Mutating a nanobody against a yeast elongation factor domain

Target, the GST C-terminal domain of a putative elongation factor 1 gamma homolog from Saccharomyces cerevisiae: DFKTRADILRWESLSNSDFLNEVCEVFFPLIGVKPYNATEFKAARENVDTIVSLYEKRLKKQQYLVCDDHETLADLISAAAFSLGFISFFDETWRSKHPEVTRWFNRVIKSRFFEGEFESFKMCETEMQPIK

Starting nanobody: QVQLQESGGGLVQPGGSLRLSCAASGFTGSPYFMNWVRQAPGEGREWVSSIFGLVDPTYYADSVKGRFTIARDNVKNTLYLLMDSLKSDDTAVYYCARLDLDGVSPGYDFSSWGQGTQVTVSS

Here is the predicted structure of the unmutated complex.
């Protein structure tokens, strides 16, 4: 229905326009692709957590971003973006503070649409630090 | 090991269009993103666009959203970047880069890079 379709577009837009950009601003300095800038890095980290709080709040209410009982494209797109965080800076401490997103991510990466691609995926135990 | 080669760069006028190609060979078996990254003279690398390997979610930097389109042809193992409404600020060397998620660690670069292709937007 129209409400469901609008929700899918809303969450896809958040993932594409806001979340991935901020995750990349953290991720690229961590892996050495982009030079580290302390001010930009700190701001990006804060923005990531602000956006994640929207996901956490939504996922307290339902199993998936749009529907309660199955994933949609919104979940798949969002999980792909979250994977950059989970491999690099969403560490054990971070995950304990964001249990609904963490549980949701572990559920979504088992989706048949990913066809086992995430079987070898390993979340970081301790947040990476940029090479200064 | 994955090897990448870009083509399709060139000189265009503002408002023009180009299509970049990145031929890929080799294979790993891990989740991955294919990426376009650009570097303007005297500046750092700037992420442009990504596509996830299996399910085709696409991602764009704000500076190119609505103007650039990333696409993949799995039969030809080719990544594309269709660039429309080009501006002088888009002038850069454009690199195709692969990010394998199973090998990420501190100081890790993208797992594979192409040689780059020059795009120049000038009147």

The site is largely helical and nonpolar, including target F27, F28, I31, A80, L84 and I87, with target loops at G32–V33 and G116–F121. Numbering is sequential along each chain, and mutations always belong to the nanobody. All structures and outcomes here are computed predictions, not measured in any experiment. Each variant is compared with the parent sequence, the best design so far.

1. What does F to K at position 52 do, given that this CDR2 ring rests against target A80, F114 and F118? Result: The modelled interaction gets much weaker, and no reliable binding pose emerges. A charge in this nonpolar patch is probably costly.

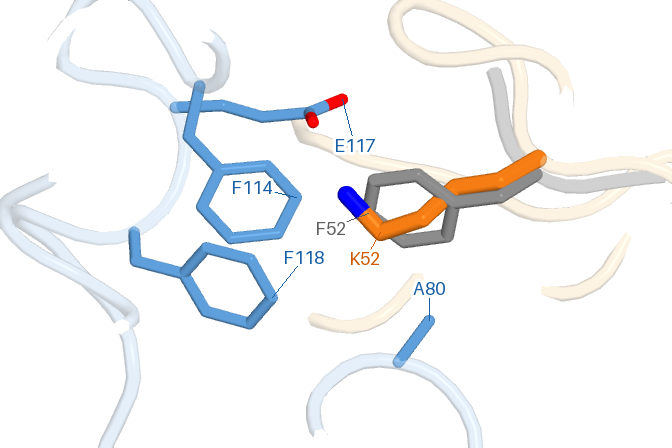
F to K at position 52 (old side chain gray, new orange), overlaid on the parent pose, with target A80, F114, E117 and F118 in blue. Throughout, dashed lines are the polar contacts of just the one model drawn; the text counts only contacts that most of the models share.

2. In CDR3, D102 grazes target S120, and Y108 shares a backbone hydrogen bond with target I31. What follows from D to S at position 102 plus Y to L at position 108? Result: The modelled interaction strengthens, making this the parent sequence. S102 still only grazes, while L108 lies against target G32 and V33. That packing may explain the gain, though neither mutation is tested alone.

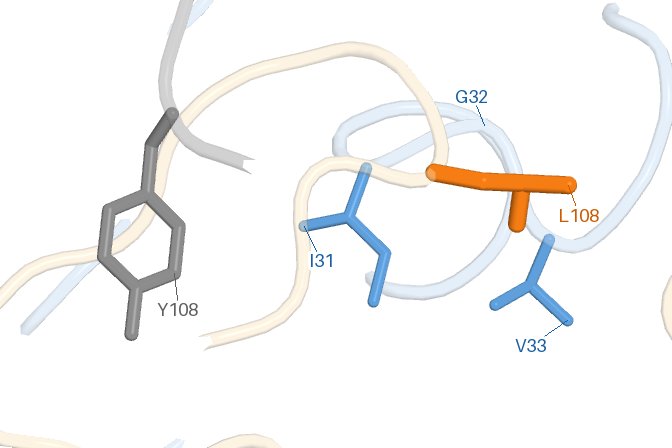
Y to L at position 108, overlaid on the new pose, with target I31, G32 and V33.

3. Binder S30 contacts target E117, and V104 meets target F27, I87 and M128. How about S to H at position 30 with V to W at position 104? Result: A much weaker modelled interaction. The pose shifts, H30 makes only glancing contact, and W104 trades target M128 for I31. Tryptophan may be too bulky here.

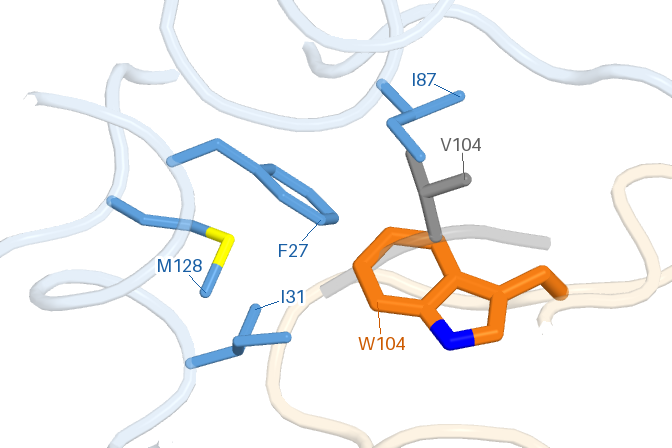
V to W at position 104, overlaid on the new pose, with target F27, I31, I87 and M128.

4. Binder L108 covers target G32 and V33, and F110 also touches that valine. What if we combine L to V at position 108 and F to H at position 110? Result: The modelled interaction weakens sharply. In a shifted pose, V108 merely brushes target I31 and H110 has no lasting contact, suggesting lost nonpolar cover over this loop.

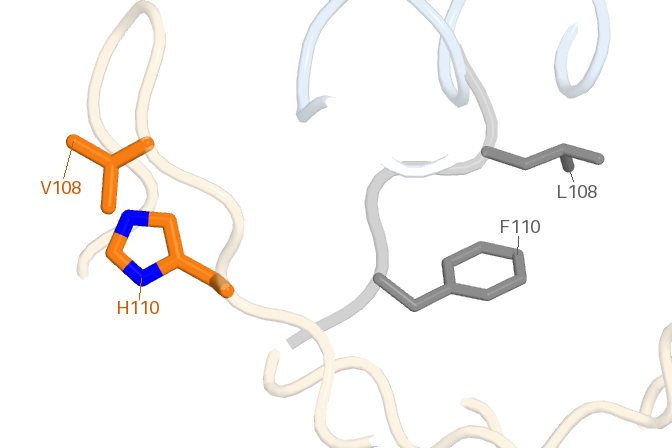
L to V at position 108 and F to H at position 110, overlaid on the new pose.

5. Binder S102 skims target S120, so what does S to Y at position 102 bring? Result: The modelled interaction gets weaker. Y102 does pack against that serine, while binder L108 loses target G32. The contacts offer no clear explanation.

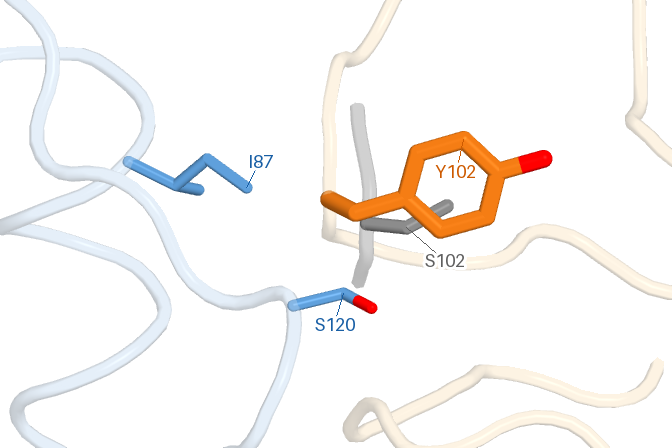
S to Y at position 102, with target I87 and S120.

6. Binder G53 has no lasting target contact, and S105 brushes target I31 and M128. Do G to S at position 53 and S to K at position 105 matter? Result: Yes, the modelled interaction gets stronger, and both join the parent sequence. Their own contacts are unchanged, but binder G29 gains a backbone hydrogen bond with target E119, and S102 settles against target S120. The benefit may be indirect, through loop shape.

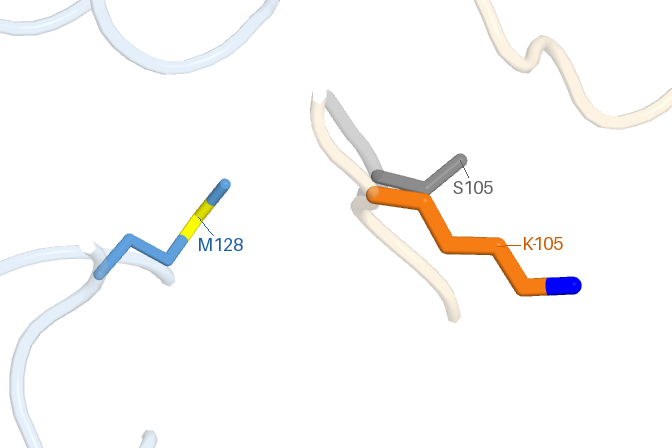
S to K at position 105, with target M128.

7. Binder S30 now shares a backbone hydrogen bond with target E117, while F110 grazes target V33. What about S to D at position 30 and F to E at position 110? Result: The modelled interaction weakens. E110 finds no steady partner, and binder positions 29 and 30 lose their backbone bonds. Target E117 plausibly repels the new aspartate.

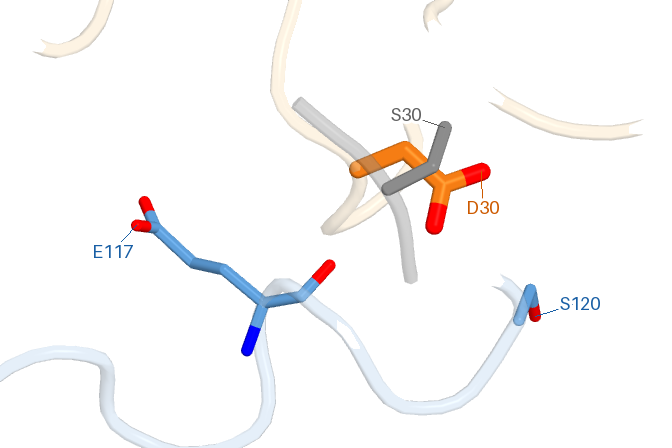
S to D at position 30, with target E117 and S120.

8. Binder T58 lacks a steady target partner, and G107 bonds backbone to backbone with target I31. How do T to A at position 58 and G to L at position 107 fare? Result: They weaken the modelled interaction. L107 reaches target I131 but gives up the hydrogen bond, which may need a backbone shape that glycine adopts easily.

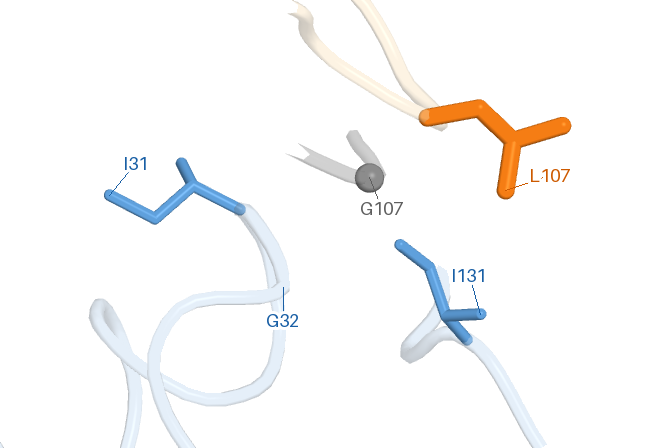
G to L at position 107, with target I31, G32 and I131.

9. Binder D56 has no stable target contact, and K105 skims target I31 and M128. What comes of D to G at position 56 with K to G at position 105? Result: A weaker modelled interaction. Contacts at both positions stay the same, so added loop flexibility is only a possible explanation.

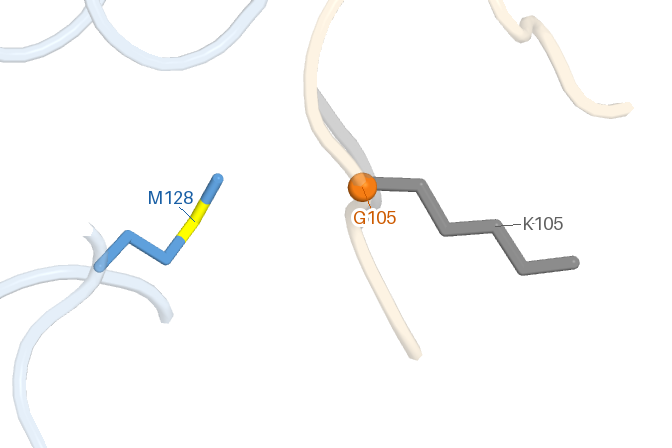
K to G at position 105, with target M128.

10. Binder Y59 lies against target C24 and F28, while L108 engages target I31 through V33. What happens with Y to T at position 59 and L to G at position 108? Result: The modelled interaction becomes far weaker. T59 touches target L20 and hydrogen-bonds to N21, but G108 hardly reaches the target, the pose moves, and CDR1 loses backbone bonds. Removing two large side chains probably sacrifices too much packing.

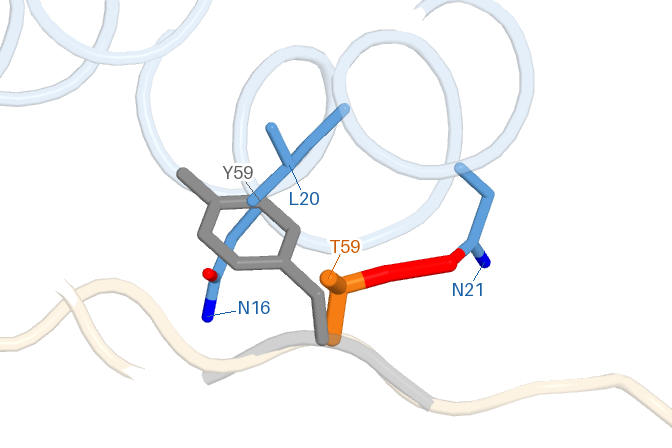
Y to T at position 59, overlaid on the new pose, with target N16, L20 and N21.

11. Binder L99 grazes target F27 and I31, and P106 rests on target M128 and I131. Where do L to F at position 99 and P to A at position 106 lead? Result: To a weaker modelled interaction. F99 presses against target F27, but A106 loses target M128, and CDR1 backbone bonds disappear as the pose shifts. Proline's rigidity may help organize CDR3.

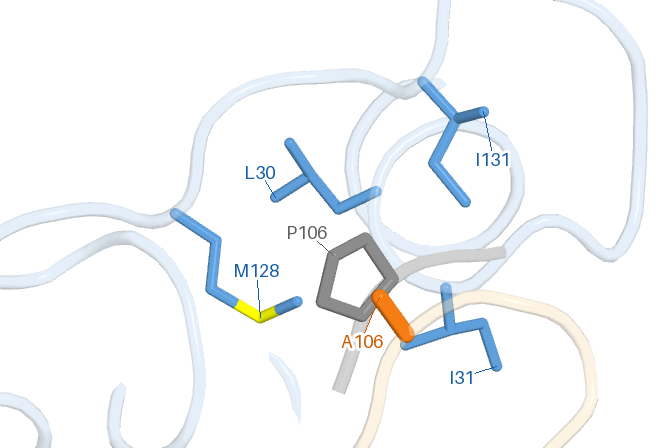
P to A at position 106, with target L30, I31, M128 and I131.

12. Binder L101 sits among target S83, L84, I87 and F121, and L108 spans target I31 through V33. What should we expect from L to M at position 101 and L to V at position 108? Result: The modelled interaction weakens greatly. M101 exchanges target S83 and F121 for F27, V108 touches only target I31, and both backbone bonds to that isoleucine vanish. Valine again seems too short, although methionine may share the blame.

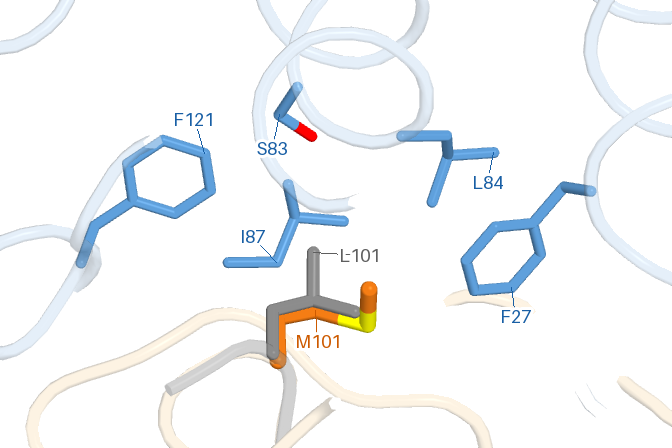
L to M at position 101, with target F27, S83, L84, I87 and F121.

13. Binder G29 makes backbone hydrogen bonds with target E119 and S120, while V104 contacts target F27, I87 and M128. What about G to L at position 29 with V to M at position 104? Result: The modelled interaction gets weaker. The pose changes, L29 loses steady contact, and M104 swaps target F27 for I31. Leucine may obstruct the close backbone approach.

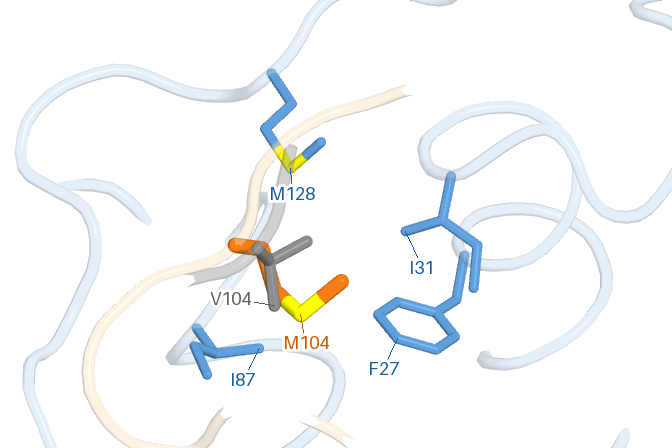
V to M at position 104, with target F27, I31, I87 and M128.

14. Binder F33 meets target F27, F28 and L84, and L101 meets target S83, L84, I87 and F121. How do F to S at position 33 and L to F at position 101 play out? Result: The modelled interaction is much weaker. S33 has no lasting contact, and F101 keeps only target L84 and I87. Losing the ring at position 33 may leave a central gap, though either mutation could be responsible.

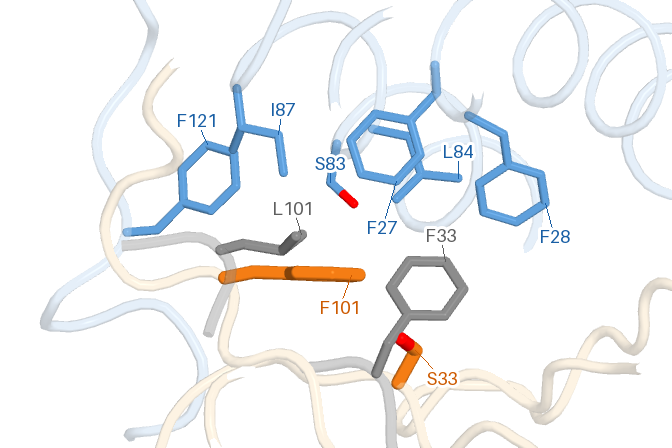
F to S at position 33 and L to F at position 101, with target F27, F28, S83, L84, I87 and F121.

15. In CDR2, P57 only brushes target L20. What does P to R at position 57 do? Result: The modelled interaction gets stronger, and the mutation is kept. R57 hydrogen-bonds to the backbone of target N16 and lies along target L20. Arginine probably suits this edge by pairing a nonpolar stem with a hydrogen-bonding tip.

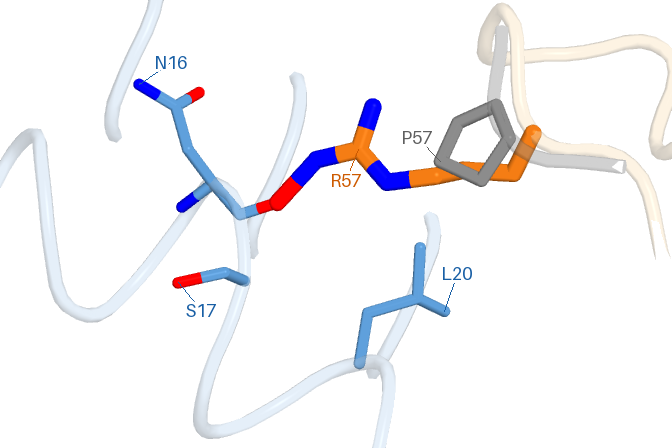
P to R at position 57, with target N16, S17 and L20.

The best design is variant 15, carrying S53, R57, S102, K105 and L108, with a modelled interaction far stronger than at the start: QVQLQESGGGLVQPGGSLRLSCAASGFTGSPYFMNWVRQAPGEGREWVSSIFSLVDRTYYADSVKGRFTIARDNVKNTLYLLMDSLKSDDTAVYYCARLDLSGVKPGLDFSSWGQGTQVTVSS

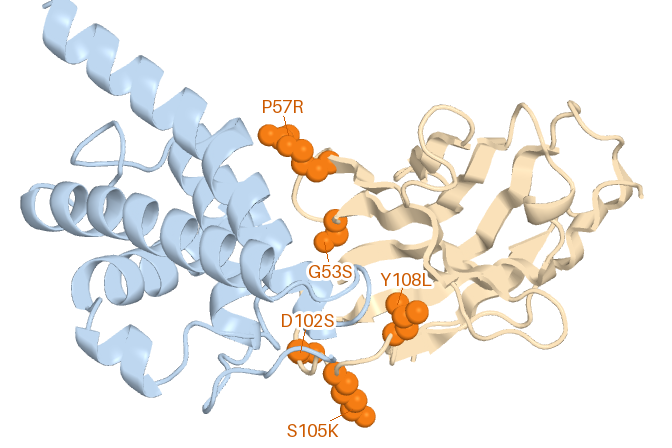
The final complex, target pale blue and binder pale orange, with mutated side chains as orange spheres.

What does this target want? The predictions favor a nonpolar core of aromatic binder residues at 33, 52 and 59, with modestly sized L101 and V104 against target I87. They favor a leucine at 108 to reach target G32 and V33, proline at 106, and arginine at 57. Binder glycines at 29 and 107 appear to let backbone hydrogen bonds form on either flank.

The predictions disfavor lysine at 52 and tyrosine at 102. Less certainly, because these mutations come in pairs, they argue against acids at 30 and 110, extra bulk at 104, smaller side chains at 33, 59 and 108, and glycines at 56 and 105.